Redesigning a nanobody against an acyl carrier protein

The target was an acyl carrier protein from Acidobacteriota, possibly just one domain of it, and the binder was a 118-residue nanobody.

Target sequence: MEFSSAVEIGKIPELVQEFFQHVLYGEEPVFISDEATIWDVSMSTTEELIKRCSEYYGTTISLEDFNQPLWQLLRQLNNKRGGI

Starting nanobody: QVQLVETGGGLVQAGGSLRLSCATSGFLSSLDNLGWYRQAPGKERELVASILRFGPIKYADSVKGRFTISRDNAKNTISLEMNSLKPDDTAVYYCNIRYRGEYLEENWGQGTQVTVSS

Predicted structure:
Amino acid sequence: MEFSSAVEIGKIPELVQEFFQHVLYGEEPVFISDEATIWDVSMSTTEELIKRCSEYYGTTISLEDFNQPLWQLLRQLNNKRGGI
Amino acid sequence: QVQLVETGGGLVQAGGSLRLSCATSGFLSSLDNLGWYRQAPGKERELVASILRFGPIKYADSVKGRFTISRDNAKNTISLEMNSLKPDDTAVYYCNIRYRGEYLEENWGQGTQVTVSS
Repeated sequence: MEFSSAVEIGKIPELVQEFFQHVLYGEEPVFISDEATIWDVSMSTTEELIKRCSEYYGTTISLEDFNQPLWQLLRQLNNKRGGI
Repeated sequence: QVQLVETGGGLVQAGGSLRLSCATSGFLSSLDNLGWYRQAPGKERELVASILRFGPIKYADSVKGRFTISRDNAKNTISLEMNSLKPDDTAVYYCNIRYRGEYLEENWGQGTQVTVSS
């Protein structure tokens, strides 16, 4: 059992639900910590994740972006929607 | 850098079965994320089965009910049992392991060819 904070991820449940629905095509885990990254919740390839993010959010995301905590990634995706 | 060696592929008739194995030079633990992928000619590599440390075992819809992913931590191996094989399952199959919740450089083995004849 992991004893971790979920304060930041807990502030954006709508962004989490949207991401799992449109990028991961899957069920949300019961618990996601603030330290979790995309690599804790998906075995999709980097290429597939970049493609899905581009198709849904309209933005380019790098490998370095994926290595940040998921809650930060989701806020970044939300902020960059439709951007260049 | 972890080495991955996939074995167990071959030519089988539709409806047949194969069991793929993936040997790894690194330690397997219950905290590792594991996946089997396949790549058909002219297509992108696709995830067909995964075990996530924080999630359930998942399968691609096209293989659900026919494929079973498993691990044997004592033998440092990951397996994919494939039943009721179809010609559309023809591909090179790859395993992968993520030892932490952070991305480590993608490291692919040579894969193992599965060919399903009609």

The site centred on the target's Trp39 to Thr45, a stretch running from helix into loop. At the start, the nanobody's Asn33, Leu47, Ser50, Leu52 and Arg98 gathered around target Met43, while Arg98 and Tyr103 lay against target Trp39. Numbering is sequential along each chain, not by an antibody scheme. All structures and changes in binding were computed, not measured.

Round 1. The binder's Phe54→Tyr/Tyr103→His replaced a CDR2 ring that grazed target Pro29 and a CDR3 ring resting on target Trp39 and Leu63. The variant was predicted to bind about as well as the starting design, which remained the running best. Tyr54 lay against target Asp40, and His103 kept the old packing while hydrogen bonding to target Thr46. Swapping one ring for another probably preserved what mattered.

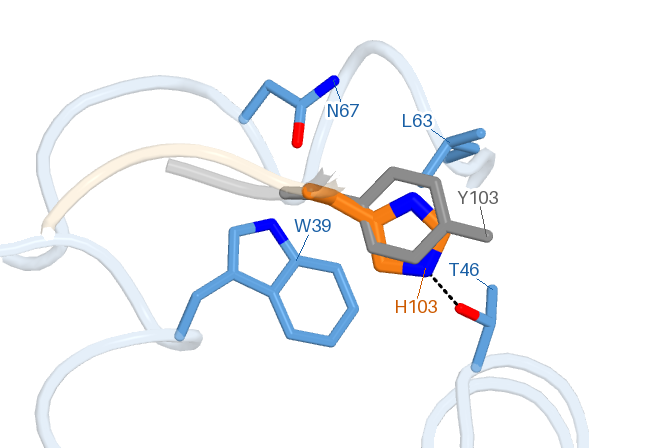
Tyr103→His beside target Trp39, Thr46 and Leu63, with the old side chain gray, the new one orange and the target's residues blue. These views use one predicted model apiece and draw its polar contacts as dashes; the text goes by what most predictions agree on, which may be fewer bonds.

Round 2. Next came Asn33→Gln/Lys58→Glu. In CDR1, Asn33 hydrogen bonded to the target's Trp39 backbone and touched Met43; in CDR2, Lys58 only brushed target Gly26 and Glu27. Predicted binding was improved, and the variant became the running best. Gln33 additionally reached the backbone of target Val41 and Ser42, Glu58 hydrogen bonded to the Glu27 backbone, and binder Arg53 gained a salt bridge to target Glu35. The longer amide plausibly helped, though the two replacements were not separated.

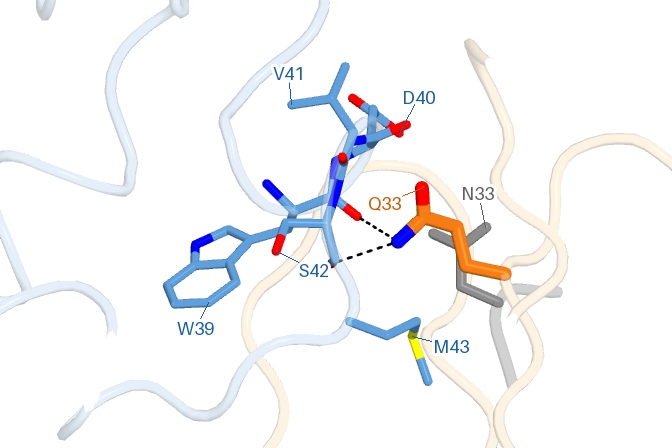
Asn33→Gln beside target Trp39, Val41, Ser42 and Met43.

Round 3. Leu34→Val/Phe54→Gly/Pro56→Ile changed CDR1 and CDR2 together. Leu34 hardly met target Met43, and Pro56 rested on target Glu27. Phe54 by now packed against the target's Pro29, Phe31, Ile32, Ala36, Asp40 and Val41. The variant was expected to fall far short of the running best, and no reliable complex emerged. Stripping the ring from that largely hydrophobic patch was the likeliest cause, and glycine may also have loosened the loop.

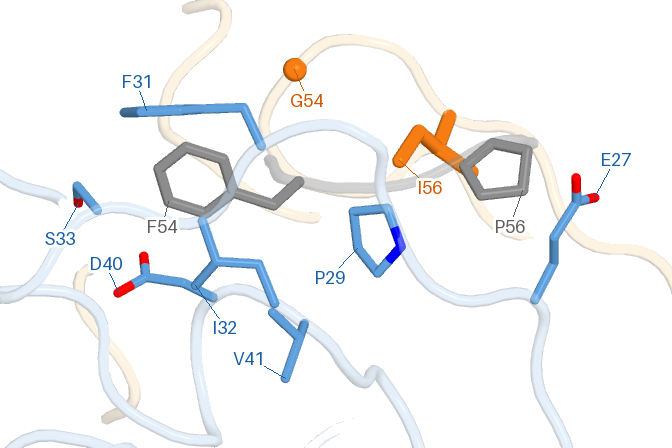
Phe54→Gly/Pro56→Ile laid onto the earlier design's pose, near target Glu27, Pro29, Phe31 and Ile32.

Round 4. Gln33→Asn/Gly101→Ser altered the amide bonded to the target's Trp39, Val41 and Ser42 backbone, and a CDR3 glycine whose backbone bonded to target Thr37 and Asp40. With these introduced, the nanobody became a weaker binder in the prediction. Asn33 no longer reached Val41 or Ser42, Ser101 made no lasting contact, and binder Arg53 lost its salt bridge. Shorter reach at 33 or a disturbed turn at 101 could each have been responsible.

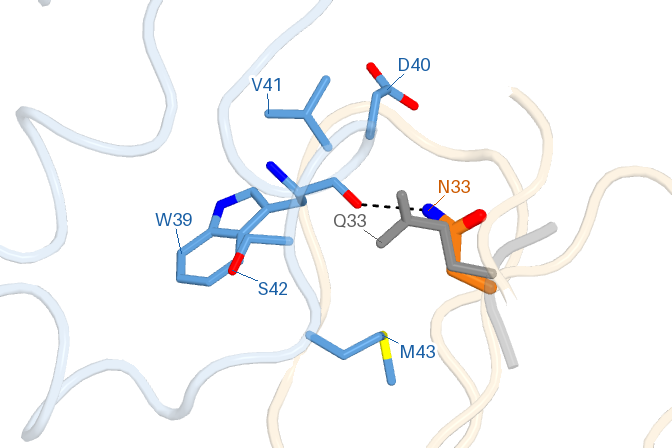
Gln33→Asn beside target Trp39, Val41, Ser42 and Met43.

Round 5. Phe54→Gly/Pro56→Ile again replaced the ring on the target's Pro29 patch and the proline on target Glu27, this time keeping Leu34. When the pair was introduced into the running best, modelled binding declined steeply. Again there was no trustworthy pose, so the CDR2 replacements were enough to do the damage without Val34.

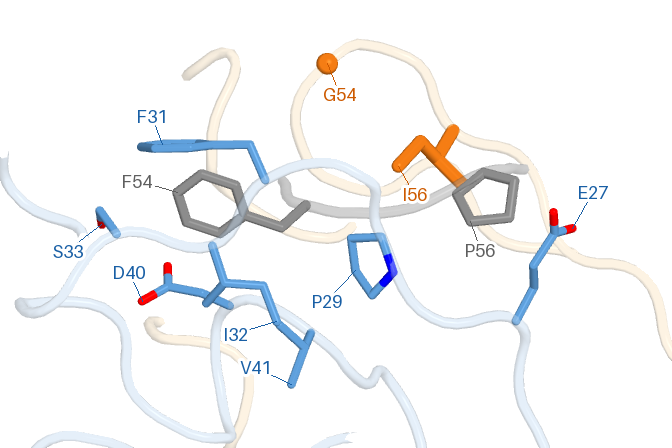
Phe54→Gly/Pro56→Ile superimposed on the earlier design's pose, near target Pro29, Phe31, Asp40 and Val41.

Round 6. Gly35→Arg/Arg98→Glu/Tyr103→Ile acted near the middle of the site. Gly35 lay just within reach of target Met43, and Tyr103 covered target Trp39 and Leu63. Arg98 packed on Trp39 and Met43 and hydrogen bonded to the target's Ser42 and Ser44 backbone. Set against the running best, the variant was a far weaker predicted binder, with no dependable pose. Glutamate cannot donate hydrogen bonds to carbonyls as arginine does, and Arg35 may have lacked room, but neither was tested alone.

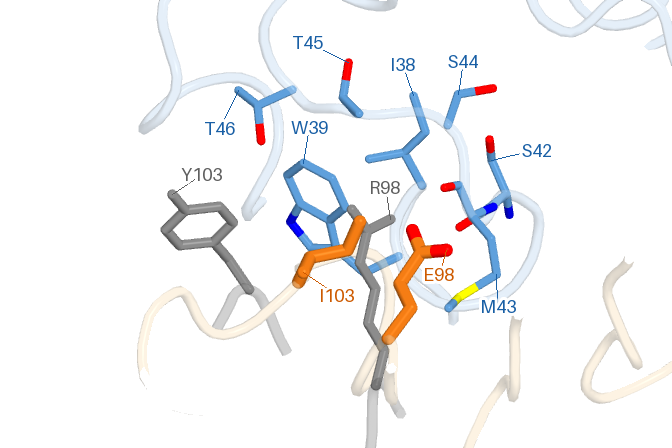
Arg98→Glu/Tyr103→Ile laid onto the earlier design's pose, near target Trp39, Ser42, Met43 and Ser44.

Round 7. Leu34→Val/Tyr103→Leu changed a residue at the fringe of target Met43 and the ring on target Trp39 and Leu63. Computed binding was impaired. Val34 stayed peripheral, while Leu103 kept Trp39 but traded Leu63 for target Asn67. Binder Gly101 lost its backbone bonds to target Thr37 and Asp40, suggesting that CDR3 sat less well in this setting.

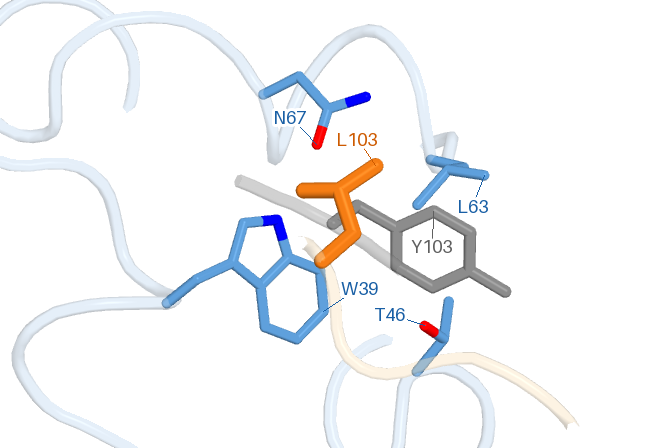
Tyr103→Leu beside target Trp39, Leu63 and Asn67.

Round 8. Leu34→Val/Pro56→Ile combined the replacement near target Met43 with that of the proline on target Glu27. The variant was expected to surpass the running best by a wide margin, and it took over. The pose shifted: Ile56 packed on target Pro29 and binder Tyr37 on target Thr45, while Gln33 gave up its bonds to Val41 and Ser42. These contacts hardly explained so large a gain, though losing the proline may have let CDR2 settle differently. Since Ile56 was accepted here, Gly54 looked the likelier culprit in rounds 3 and 5.

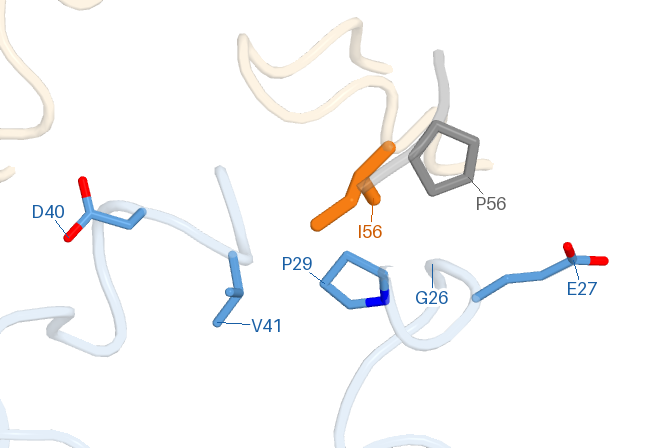
Pro56→Ile beside target Glu27 and Pro29.

Round 9. Gly35→Arg/Leu52→Met replaced the glycine near target Met43 and a CDR2 leucine lying across target Val41, Ser42 and Met43. Once these were in, the nanobody became a much weaker binder by prediction, and could not be placed convincingly. Methionine is a mild substitute for leucine, so suspicion fell on Arg35, shared with round 6, which probably crowded the space around Met43.

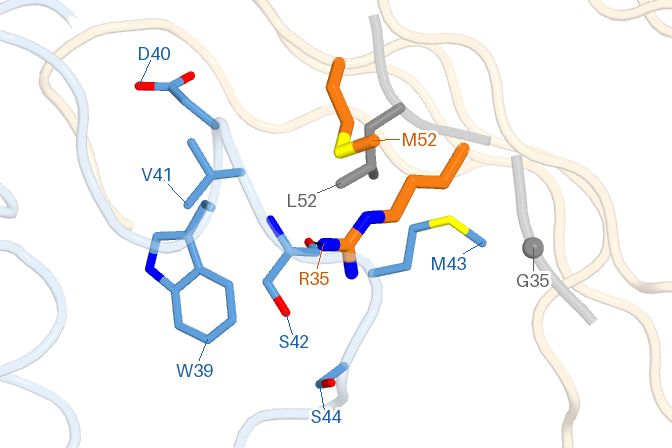
Leu52→Met/Gly35→Arg near target Val41, Ser42 and Met43.

Round 10. In Ile56→Arg/Tyr103→Leu/Leu104→Pro, the outgoing residues touched target Pro29, Trp39 and, faintly, Met43, respectively. Predicted binding improved, and all three were carried forward into the new running best. Arg56 packed on target Phe20 and Pro29 and hydrogen bonded to the backbone of Tyr25, Glu27 and Val41. Leu103 and Pro104 both met target Trp39. Arginine seemed well suited, offering a long stem for packing and a tip for binding carbonyls, although the CDR3 pair may have shared in the gain.

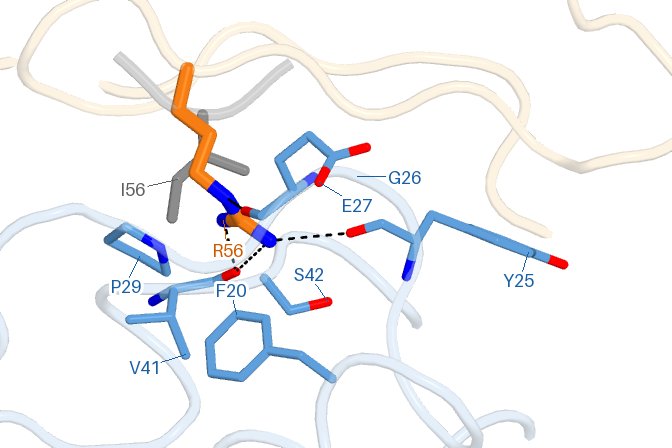
Ile56→Arg among target Phe20, Tyr25, Glu27, Pro29 and Val41.

Round 11. Leu52→Ile/Tyr59→Asn altered the leucine over target Val41, Ser42 and Met43 and a CDR2 tyrosine that skimmed target Tyr25. The variant was a roughly equivalent binder in the model, so the running best stood. Ile52 made the same contacts and Asn59 remained marginal. An aliphatic residue of similar size apparently sufficed at 52.

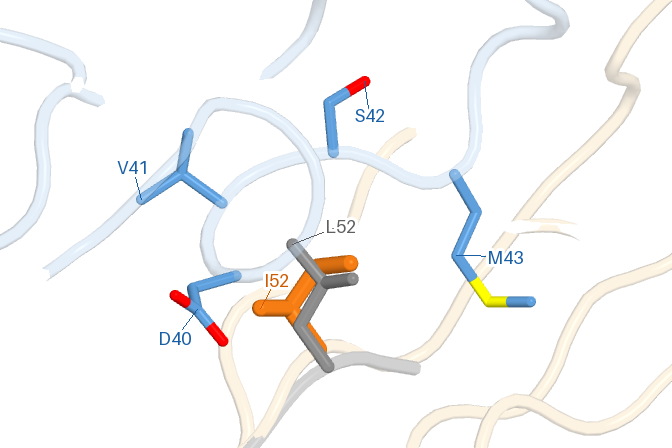
Leu52→Ile beside target Val41, Ser42 and Met43.

Round 12. Arg56→Ile/Asn96→Leu replaced the arginine bonded to the target's Tyr25, Glu27 and Val41 backbone, along with a CDR3 asparagine scarcely touching target Met43. Predicted binding was badly impaired. Ile56 still packed on Phe20 and Pro29 but made none of those hydrogen bonds, Leu96 pressed on Met43, and binder Leu47 lost its hold on target Ser44 and Glu48. The missing arginine probably mattered, but Ile56 had served well in round 8, so Leu96 may have added to the loss.

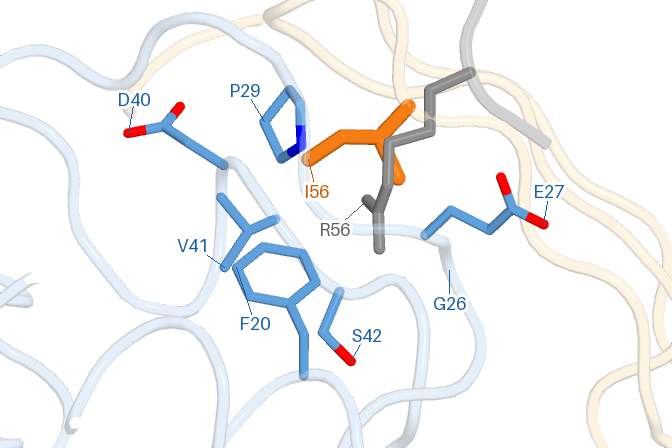
Arg56→Ile beside target Phe20, Glu27, Pro29 and Val41.

Round 13. Leu52→Phe/Arg53→Tyr changed the leucine on target Val41, Ser42 and Met43 and its neighbour, by then salt bridged to target Asp40. The variant was expected to fall well short of the running best. Phe52 touched the same residues, Tyr53 merely packed on Asp40, and binder Arg56 lost its bond to target Tyr25. Losing the charge pair, or wedging in a bulkier side chain at 52, could have accounted for this.

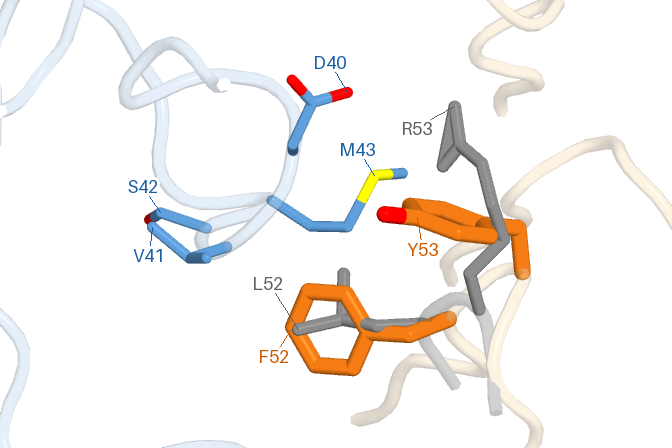
Leu52→Phe/Arg53→Tyr beside target Asp40, Val41 and Met43.

Round 14. Ser50→Gly/Arg56→Lys/Arg98→Tyr replaced a CDR2 serine against target Met43, the arginine spanning target Tyr25, Glu27 and Val41, and the arginine bonded to the target's Trp39 and Ser42 backbone. With all three, the nanobody became a far weaker predicted binder. Gly50 almost lost Met43, Lys56 held only Glu27, and Tyr98 engaged only Met43. Lysine kept the charge but not the contacts, hinting that arginine's broad, flat tip mattered, though the blame could not be divided.

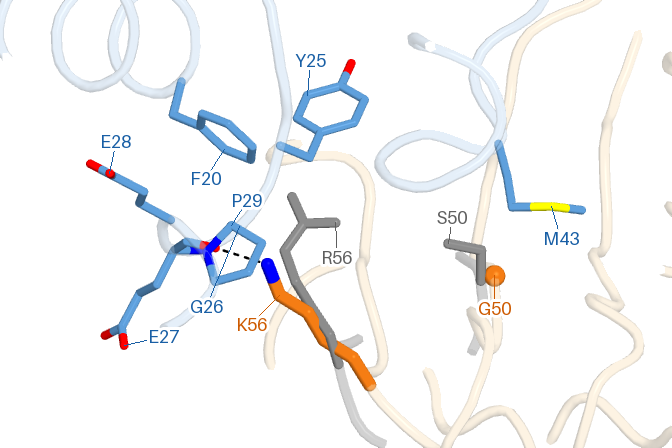
Arg56→Lys/Ser50→Gly near target Phe20, Tyr25, Glu27 and Met43.

Round 15. Ser50→Asn/Pro104→Phe enlarged the residues packed on target Met43 and Trp39, respectively. When they were introduced, computed binding declined sharply, leaving no credible pose. Asn50 may have crowded Met43, or Phe104 may have upset the shape of CDR3.

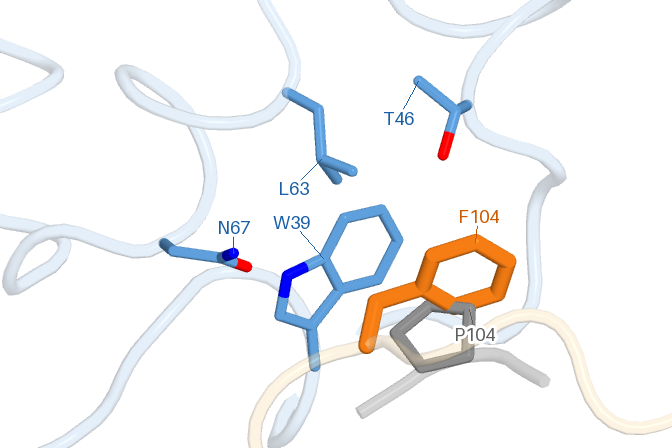
Pro104→Phe near target Trp39, Leu63 and Asn67.

Round 16. Gln33→Glu/Val34→Trp replaced the amide bonded to the target's Trp39 backbone and the valine at the edge of target Met43. Against the running best, the variant was predicted to be a much weaker binder, and it had no well-defined pose. Glu33 would have exchanged a hydrogen bond donor for a negative charge near target Asp40, while Trp34 may have distorted the nanobody's own packing.

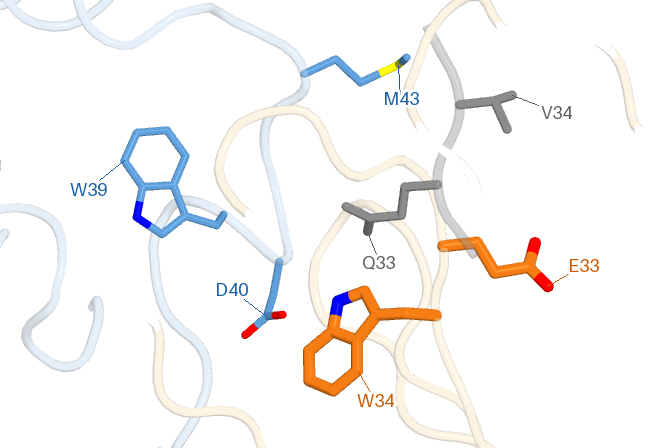
Gln33→Glu/Val34→Trp near target Trp39, Asp40 and Met43.

The best design overall came from round 10 and carried Asn33→Gln/Leu34→Val/Pro56→Arg/Lys58→Glu/Tyr103→Leu/Leu104→Pro. It was predicted to bind far better than the starting nanobody, with a confidently modelled interface.

Final nanobody: QVQLVETGGGLVQAGGSLRLSCATSGFLSSLDQVGWYRQAPGKERELVASILRFGRIEYADSVKGRFTISRDNAKNTISLEMNSLKPDDTAVYYCNIRYRGELPEENWGQGTQVTVSS

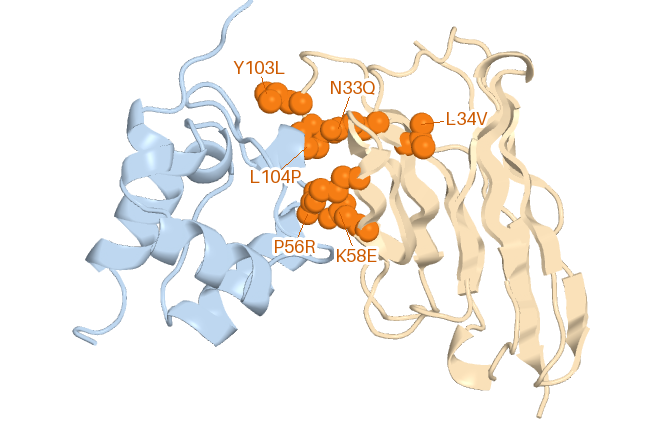
The whole final complex, with the target pale blue, the binder pale orange and the side chains that differ from the start as orange spheres.

The predictions favored a binder that enclosed target Met43 closely, using Leu47, a small Ser50 and leucine or isoleucine at 52. They also favored hydrogen bond donors facing the target's exposed backbone: Gln33 to Trp39, Tyr37 to Met43, Arg98 to Trp39 and Ser42, and Arg56 to Tyr25, Glu27 and Val41. Around this core, binder Arg53 paired with target Asp40, Glu58 bonded to target Ser42, and Leu103 with Pro104 covered target Trp39. An aromatic ring at binder position 54 appeared worth keeping.

The predictions disfavored variants with bulky residues at binder positions 34, 35, 52 or 104, acids at 33 or 98, glycine at 54, or loss of the arginines at 53, 56 and 98. Because every replacement was tried in company, these preferences remained inferences, and context counted: Leu103 and Ile56 each appeared in both a predicted gain and a predicted loss.